A helical minibinder against a Pseudomonas HxlR family regulator

The surface that this binder covers on its target, an HxlR family transcriptional regulator from Pseudomonas, is built mostly from helices, with a short stretch of strand. It combines nonpolar side chains with accessible backbone groups and several acidic residues. The binder has 69 residues and meets this surface mainly through its second helix.

Target sequence: MSVDEERHRKTREQLKAAAPLEPRVAELVNGVIARVADKWTMIILDVLAEHGETRFLQLQRLVGGISQKMLTQTLRDMEREGLVIRTVHPEVPPRVEYRLTDLGLSLGEAFCGVWIWAQAHLEAIERARAAFDERNPKR

Starting binder sequence: SPPLTEEQRRARARILEEGAREYARIDRRAQRAARAGDDEAFYEAALEKFRSLRRVRRRMGRVLGLKLH

Predicted starting complex, target first:
């Protein structure tokens, strides 16, 4: 194990210890990894953060470019994972609305953090890619 | 892709600094609400934290010429 690998390991251990009473980042990250591949989940998080509690059809319009079937499936997955709350108001016809839970807000923060990290380090990432491509030319 | 201009790099630094300060203020409010057991105040602060990071992400994307959702 290199000195750099040992330093990174120790830093990671310290980060885990710094938040022992909140849901562990590792457990949330496992669920998030399954969600991060789903483009619609992040867009829905953004829309609900901006607009608050939102009806299904309004959410579909605000998200844009999503089918009703895909929105239904994505919202069901998000509800099962505890990211949104679905509320049925007993009106005629019934009014169904969605809002973010605390967990949904926390996931939104984590995703924004990754996005901002990438934006902050663009030059380092591009330089690393260029150096790799120089050593490993395409065939 | 072309390198970032000096103006883009300065704007990025400013956005990150402003965003970090705003996030820290809101996070302190969230922590106070959590210690007080005030669930509604905690939720409102958590929402503002997420919104503050969304603003940083969007401002950065505009300055860097990235497409954002």
């Amino acid at each position: 194990m290199s000195v750099d690998e040992e330093r990174h390991r120790k830093t990671r251990e310290q980060l885990k210890a710094a938040a022992p009473l909140e849901p562990r980042v590792a457990e949330l990250v496992n669920g998030v990894i399954a969600r991060v591949a789903d483009k619609w989940t992040m867009i829905i998080l953004d829309v609900l953060a901006e607009h608050g509690e939102t009806r299904f059809l309004q959410l579909q319009r605000l998200v844009g470019g999503i089918s009703q079937k895909m929105l239904t499936q994505t919202l069901r997955d998000m509800e099962r994972e505890g990211l949104v709350i679905r509320t049925v108001h007993p009106e005629v016809p019934p009014r169904v609305e969605y809002r973010l839970t605390d967990l949904g807000l926390s996931l939104g923060e984590a995703f924004c953090g990754v996005w901002i990290w990438a934006q902050a380090h663009l030059e380092a990432i591009e330089r690393a890619r260029a150096a790799f491509d120089e050593r490993n030319p395409k065939r | 892709s072309p390198p970032l201009t000096e103006e883009q790099r300065r704007a990025r630094a400013r956005i990150l600094e402003e965003g970090a300060r705003e996030y820290a203020r809101i996070d302190r409010r969230a922590q106070r609400a959590a210690r007080a057991g005030d669930d509604e105040a905690f939720y409102e602060a958590a929402l503002e934290k997420f919104r503050s990071l969304r603003r940083v992400r969007r401002r950065m994307g505009r300055v860097l010429g990235l497409k954002l959702h």

All structures and binding effects described here are computed predictions, not experimental measurements. Each mutant is made from, and compared with, the working design, meaning the best one so far.

As a result of Leu64→Met, predicted affinity holds about level. The leucine, on the binder's second helix, rests against target Gln119 and Leu122, and methionine reaches the same pair, as suits a nonpolar side chain of similar size. Hydrogen bonds to target Glu126 and Gln119 disappear elsewhere without evident cost. The starting sequence remains the working design.

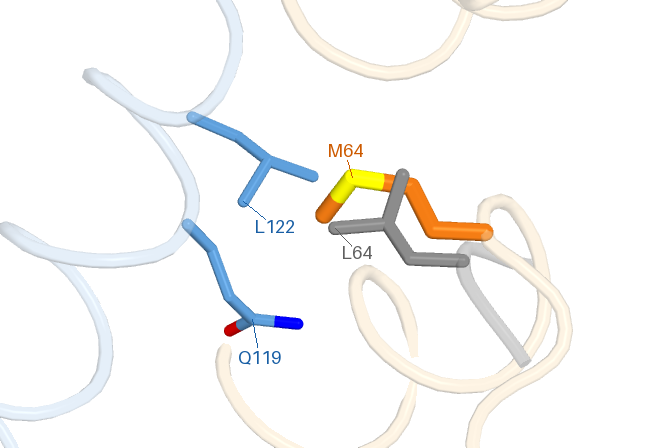
Leu64→Met beside target Gln119 and Leu122, with the old side chain in gray, the new one in orange and target residues in blue. Each close-up shows one of several predicted models, with close polar atoms joined by dashes; the discussion ignores those that don't recur across predictions.

With Lys49→Arg and Phe50→Tyr, the binder is predicted to hold the target more firmly. Arginine preserves the lysine's salt bridge to target Glu109. Next to it on the second helix, tyrosine occupies the phenylalanine's pocket, lined by target Leu45, Ala49, Leu100, Leu105, Gly108, Glu109 and Cys112. It also adds hydrogen bonds to target Asp46 and to the backbone of Leu45 and Asp46. Gaining polar partners while keeping the ring's fit is a plausible source of the improvement, although the two swaps are not separated. Both enter the working design.

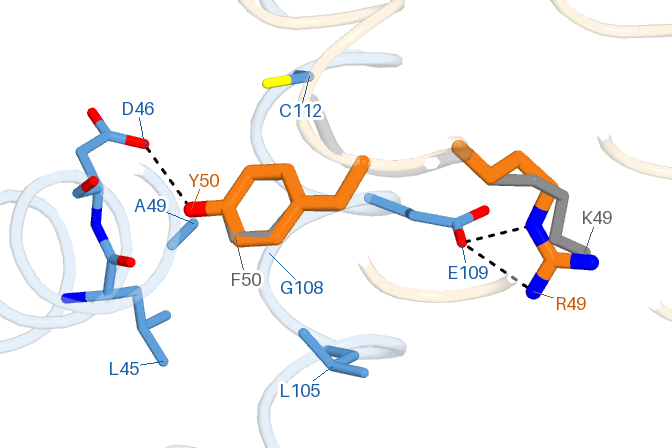
Phe50→Tyr and Lys49→Arg among target Leu45, Asp46, Ala49, Leu105, Gly108, Glu109 and Cys112.

For Phe42→Arg, the model expects binding to stay much the same. On the second helix, a ring leaning on target Asp102 gives way to a salt bridge with it. The charges match, but the cost of drawing them out of water may cancel the benefit. The swap is not kept.

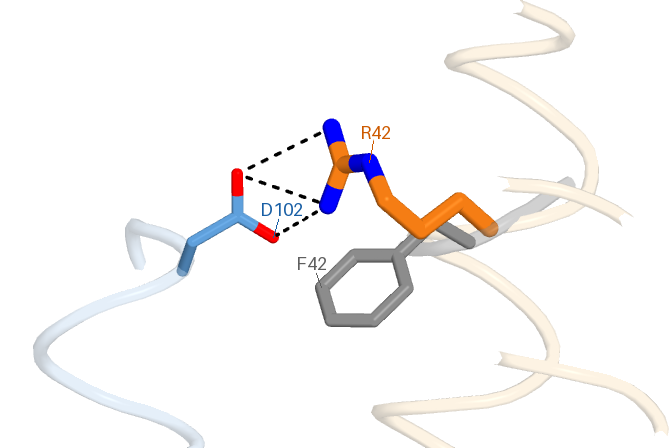
Phe42→Arg beside target Asp102.

After Leu64→Thr, the computed affinity is essentially unchanged. The shorter threonine only grazes target Gln119 and Leu122, while contacts elsewhere are both gained and lost. The leucine's closer fit therefore seems to contribute little. The working design stays as it is.

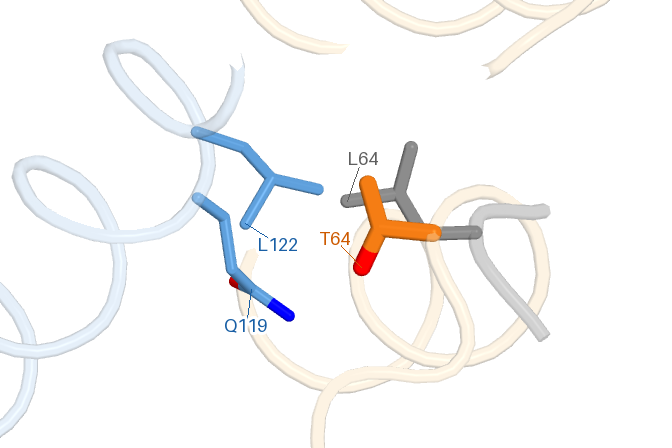
Leu64→Thr beside target Gln119 and Leu122.

As a result of Ala13→Glu and Arg49→Met, predicted affinity decreases sharply. Position 13, on the first helix, has no lasting target contact in either form. Methionine still lies against target Glu109 but cannot form the salt bridge, and binder Tyr23 and Tyr50 also lose contact with that glutamate. Disruption of this cluster is a likely cause, though extra negative charge near an acidic target may contribute. Neither swap is kept.

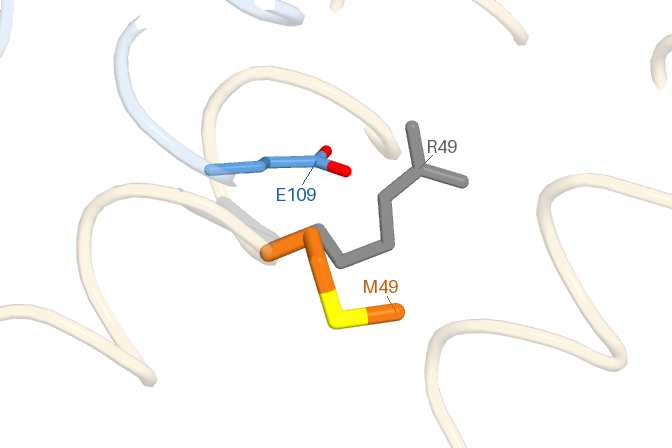
Arg49→Met beside target Glu109.

With Tyr50→Arg, the modelled binder holds the target far less firmly. No reliable bound arrangement emerges, so the new contacts cannot be described. Presumably a flexible, charged side chain is a poor replacement for a ring that fills a largely nonpolar pocket and makes hydrogen bonds there. Tyr50 stays.

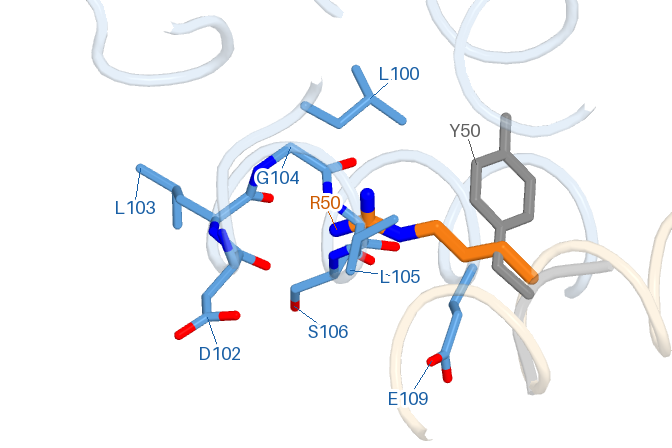
Tyr50→Arg laid onto the earlier design's pose, near target Leu100, Asp102, Leu105 and Glu109.

For Met60→Tyr, the model expects binding to fall. The methionine, late in the second helix, touches target Gln119, and tyrosine reaches both Gln119 and Ile116. The added contact does not explain the loss, though a rigid ring may be harder to accommodate here. Met60 is retained.

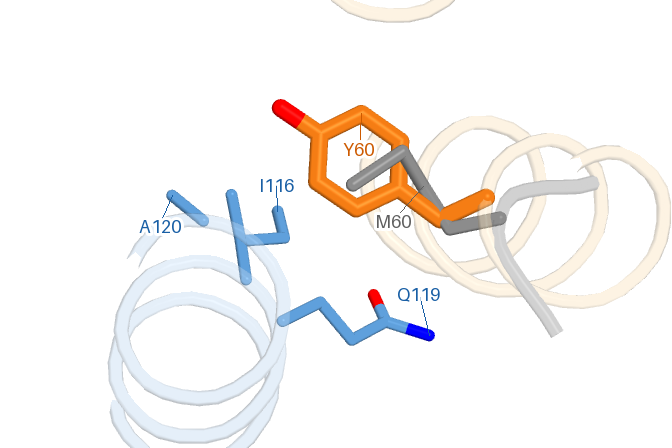
Met60→Tyr beside target Ile116, Gln119 and Ala120.

After Leu53→Phe and Met60→Leu, the predicted affinity is lower. Leu53 sits in the middle of the second helix against target Glu109, Cys112 and Ile116. Phenylalanine keeps these neighbors and adds Gly113, while binder Tyr50 loses touch with target Leu100. Leucine at 60 meets target Gln119 as methionine does. The larger ring may disturb the seating of the helix, but either swap could be responsible, and both are dropped.

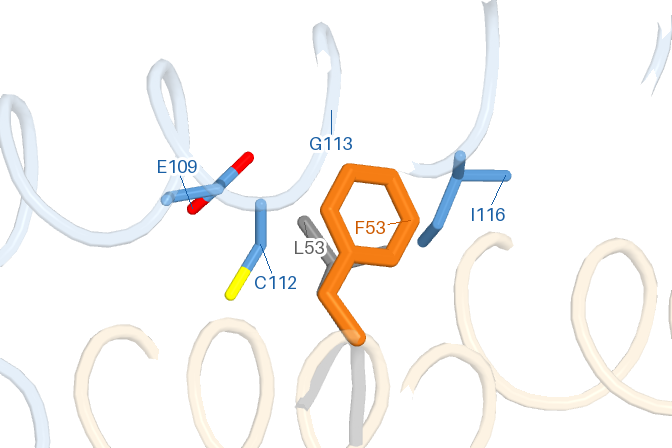
Leu53→Phe among target Glu109, Cys112, Gly113 and Ile116.

As a result of Arg57→Met, computed affinity decreases. This second-helix arginine lies along target Trp115 and forms a salt bridge with target Asp46. Methionine keeps the tryptophan contact and adds target Cys112, but gives up the bridge, and binder Tyr50 loses part of its hold on target Leu45 and Asp46. Nonpolar contact apparently cannot make up for the charge pair, and Arg57 stays.

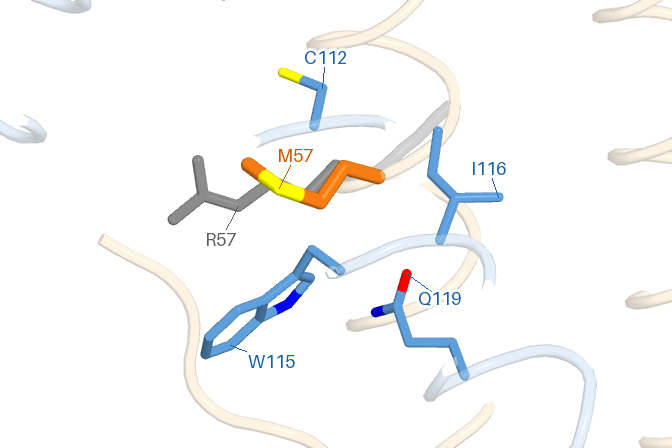
Arg57→Met near target Cys112, Trp115, Ile116 and Gln119, with the old binder laid onto the new pose.

With Arg54→Met, the binder is expected to grip the target more firmly. The arginine, about a helical turn from Arg57, forms salt bridges with target Asp46 and Glu50. Methionine surrenders both and simply rests against Asp46, while binder Arg57 gains contact with target Cys112. One interpretation is that two arginines crowd around the same aspartate, and removing one lets the other settle. Met54 joins the working design.

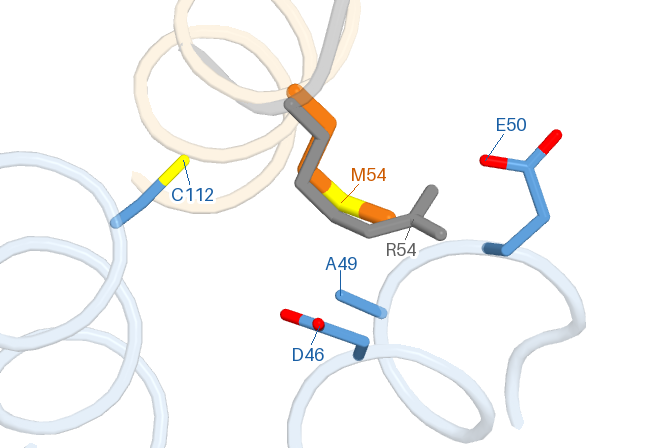
Arg54→Met among target Asp46, Ala49, Glu50 and Cys112.

For Arg49→Ala together with Tyr50→Leu, the model expects binding to fall steeply. It cannot place the binder with any confidence. Alanine has no charge to offer target Glu109, and leucine lacks both the ring and the hydroxyl of tyrosine, so two neighboring anchors are probably weakened at once. Neither swap is kept.

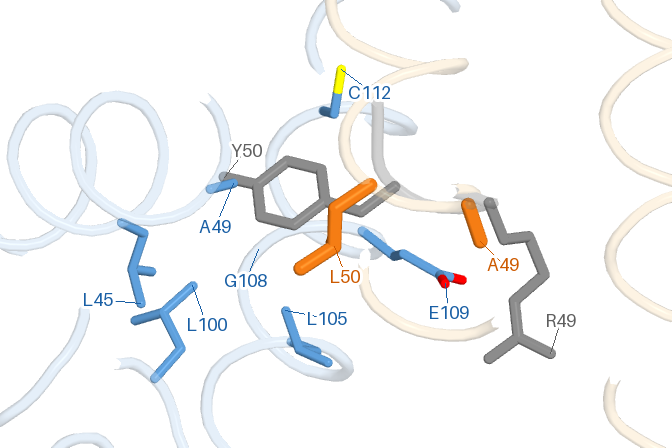
Tyr50→Leu and Arg49→Ala laid onto the earlier design's pose, near target Leu45, Ala49, Leu105, Glu109 and Cys112.

After Tyr43→Arg and Arg57→Met, the modelled affinity is much lower. Tyr43, early in the second helix, covers target Leu100, Thr101 and Leu105. Arginine keeps its hydrogen bond to the Leu100 backbone but trades that packing for a salt bridge with target Asp102. Methionine at 57 again forfeits the bridge to target Asp46. That swap is unfavorable alone in an earlier design, and losing the ring at 43 may compound the harm. Both are discarded.

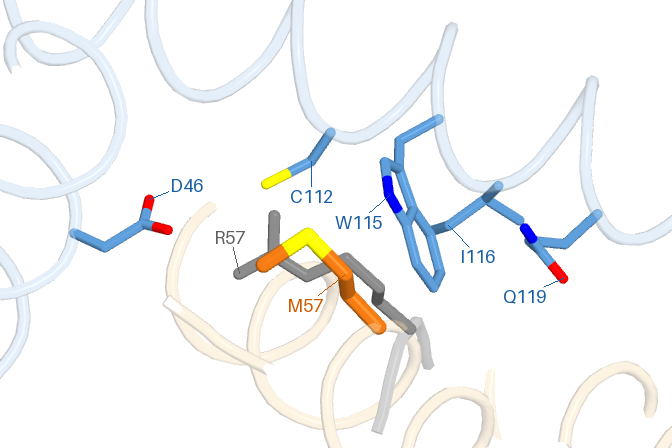
Arg57→Met among target Asp46, Cys112, Trp115, Ile116 and Gln119.

As a result of Phe42→Arg, now made alongside Met54, predicted affinity again holds roughly steady. The salt bridge to target Asp102 replaces the ring contact as before, while binder Tyr50 loses its hydrogen bond to the backbone of target Leu45 and binder Arg57 leaves target Cys112. The exchange appears even, and the working design keeps Phe42.

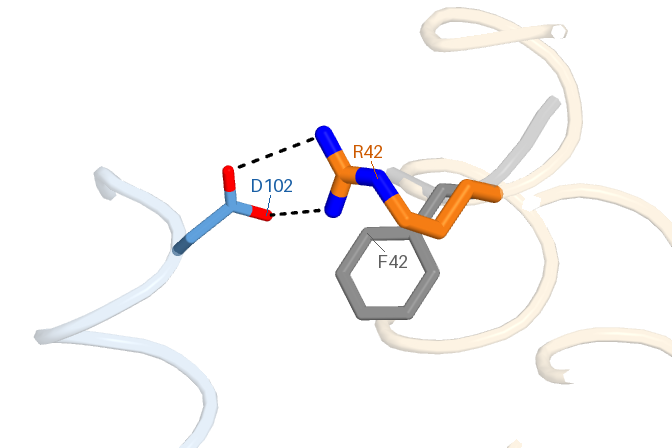
Phe42→Arg next to target Asp102.

With Leu47→Phe and Leu64→Ala, the binder is predicted to hold the target far less firmly. Leu47, on the second helix, fits against target Ala49 and Leu105. Phenylalanine also reaches target Leu100, but binder Tyr43 loses its packing against both leucines, which suggests that the rings compete for space. Alanine at 64 no longer reaches target Gln119. The tolerance of threonine there points toward position 47 as the main problem, without proving it. Neither swap is kept.

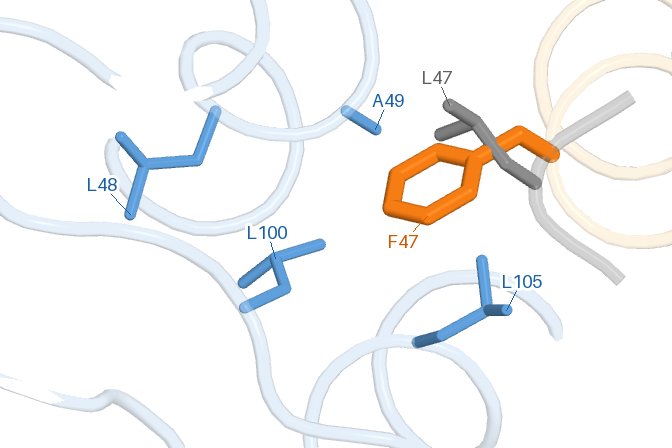
Leu47→Phe among target Leu48, Ala49, Leu100 and Leu105.

For Leu53→Trp with Leu64→Gln, the model expects a large fall in binding. Tryptophan touches target Cys112 and Ile116 but loses the leucine's contact with Glu109, and glutamine forms a hydrogen bond to target Gln119 in place of packing. Farther away, binder Leu4 and Arg12 let go of target Glu123. As with phenylalanine, bulk at 53 may shift the binder, though again a second swap clouds the inference. Both leucines stay.

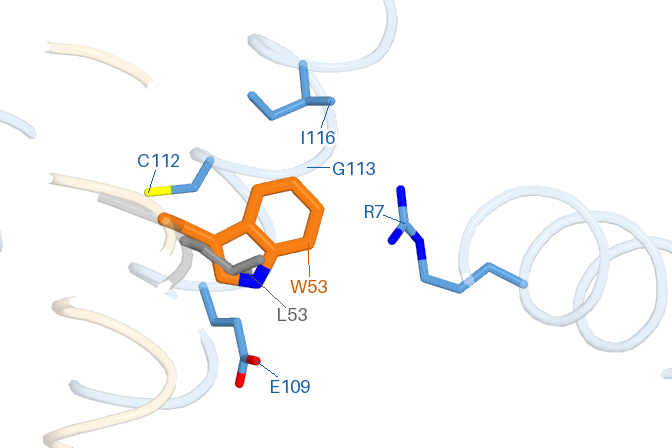
Leu53→Trp among target Arg7, Glu109, Cys112, Gly113 and Ile116.

After Leu4→Arg and Met54→His, the computed affinity is far lower. In the binder's opening loop, arginine keeps the contact with target Glu123 and adds a salt bridge to Glu126, although binder Arg9 loses its own bridge to Glu123. Histidine merely brushes target Asp46, Glu50 and Cys112, whereas methionine sits snugly against Asp46. Either disturbance could account for the loss, and the pair is dropped.

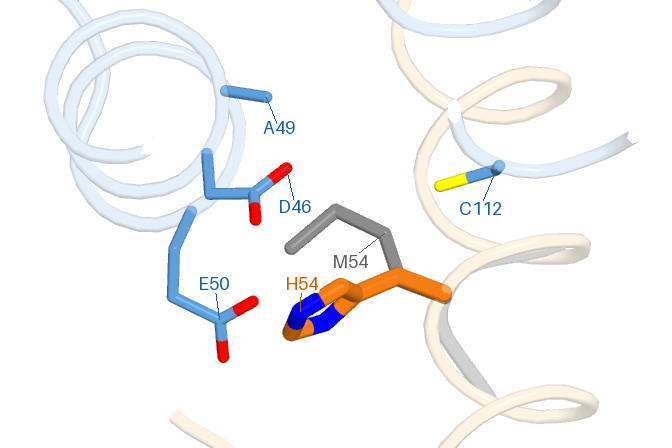
Met54→His among target Asp46, Ala49, Glu50 and Cys112.

As a result of Leu47→Asn and Tyr50→Arg, predicted affinity decreases greatly. The binder has no dependable placement, just as with Tyr50→Arg alone. A polar asparagine seems ill suited to target Ala49 and Leu105, but its own effect cannot be distinguished. The working design is unchanged.

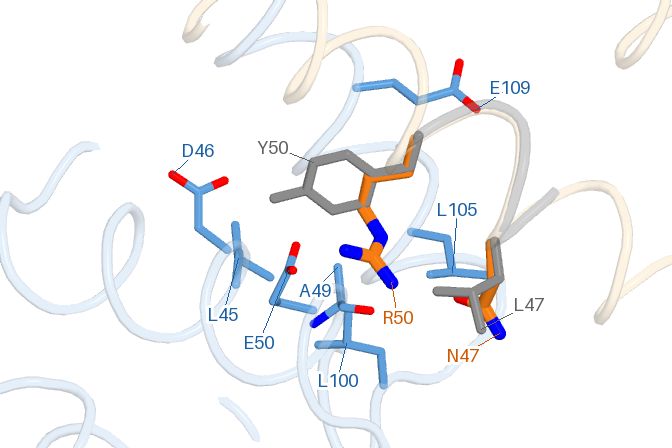
Tyr50→Arg and Leu47→Asn laid onto the earlier design's pose, near target Leu45, Asp46, Ala49, Leu100 and Leu105.

With Arg12→Leu and Phe42→Arg, the modelled binder holds the target more firmly. Leucine, on the first helix, gives up a salt bridge to target Glu123 and makes no persistent contact of its own, while Arg42 pairs with target Asp102. Elsewhere, the backbone of binder Leu4 gains a hydrogen bond to Glu123, and binder Arg57 and Met60 reach target Ile116 and Ala120, respectively. Since Phe42→Arg alone is neutral in this same design, the gain seems to need Leu12, either by itself or in combination, perhaps through a subtle reseating of the binder. Both swaps are carried forward.

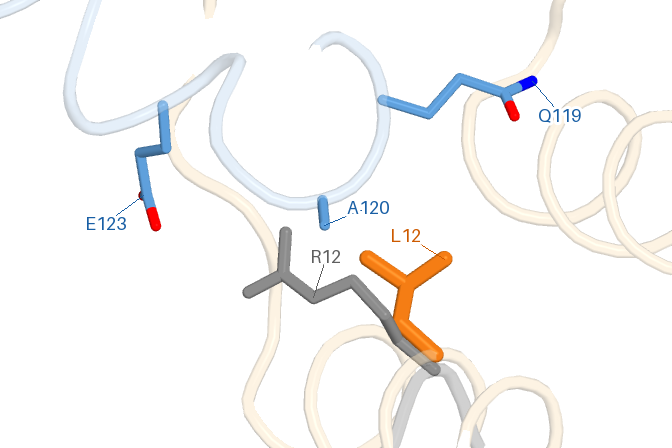
Arg12→Leu near target Gln119, Ala120 and Glu123.

For Ser1→Ala with Arg49→Glu, the model expects binding to fall. Alanine removes a hydrogen bond between the binder's first residue and target Glu126. Glutamate replaces the salt bridge to target Glu109 with a close approach of two negative charges. Repulsion is a natural explanation, though the lost hydrogen bond may share the blame. Neither swap is kept.

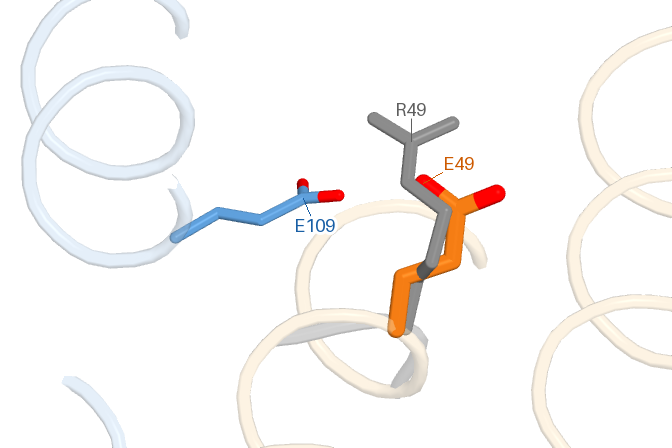
Arg49→Glu beside target Glu109.

The best design overall carries Arg12→Leu, Phe42→Arg, Lys49→Arg, Phe50→Tyr and Arg54→Met. It is predicted to bind far better than the starting binder, and its interface is modelled with confidence.

Final binder sequence: SPPLTEEQRRALARILEEGAREYARIDRRAQRAARAGDDEARYEAALERYRSLMRVRRRMGRVLGLKLH

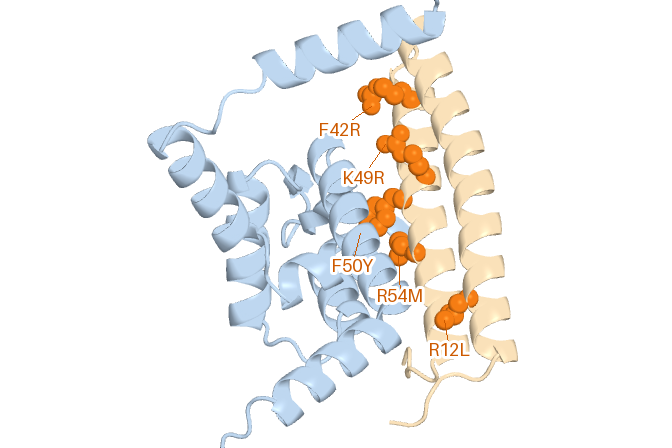
The whole final complex, with the target in pale blue, the binder in pale orange and side chains that differ from the start as orange spheres.

Against this target, the predictions favor a helix anchored by an aromatic residue at binder position 50. In the best design this is a tyrosine, which fills the pocket around target Leu45, Ala49 and Leu105 and hydrogen bonds to Asp46. Binder Tyr43, Leu47, Leu53 and Met60 extend the packing along the helix. Positive charge is favored at binder position 49, facing target Glu109, and at 57, facing target Asp46. Elsewhere a salt bridge is no guarantee of benefit: methionine is preferred to arginine at 54, the best design has leucine at 12, and arginine at 42 is neutral on its own. Position 64 accepts methionine or threonine with little change.

The clearest changes to avoid are arginine at 50 and the replacement of Arg57 by methionine. On the less direct evidence of paired swaps, the predictions also disfavor a neutral or acidic residue at 49 and large rings at 47 or 53. Like tyrosine at 60, such rings can touch more of the target and still accompany weaker predicted binding.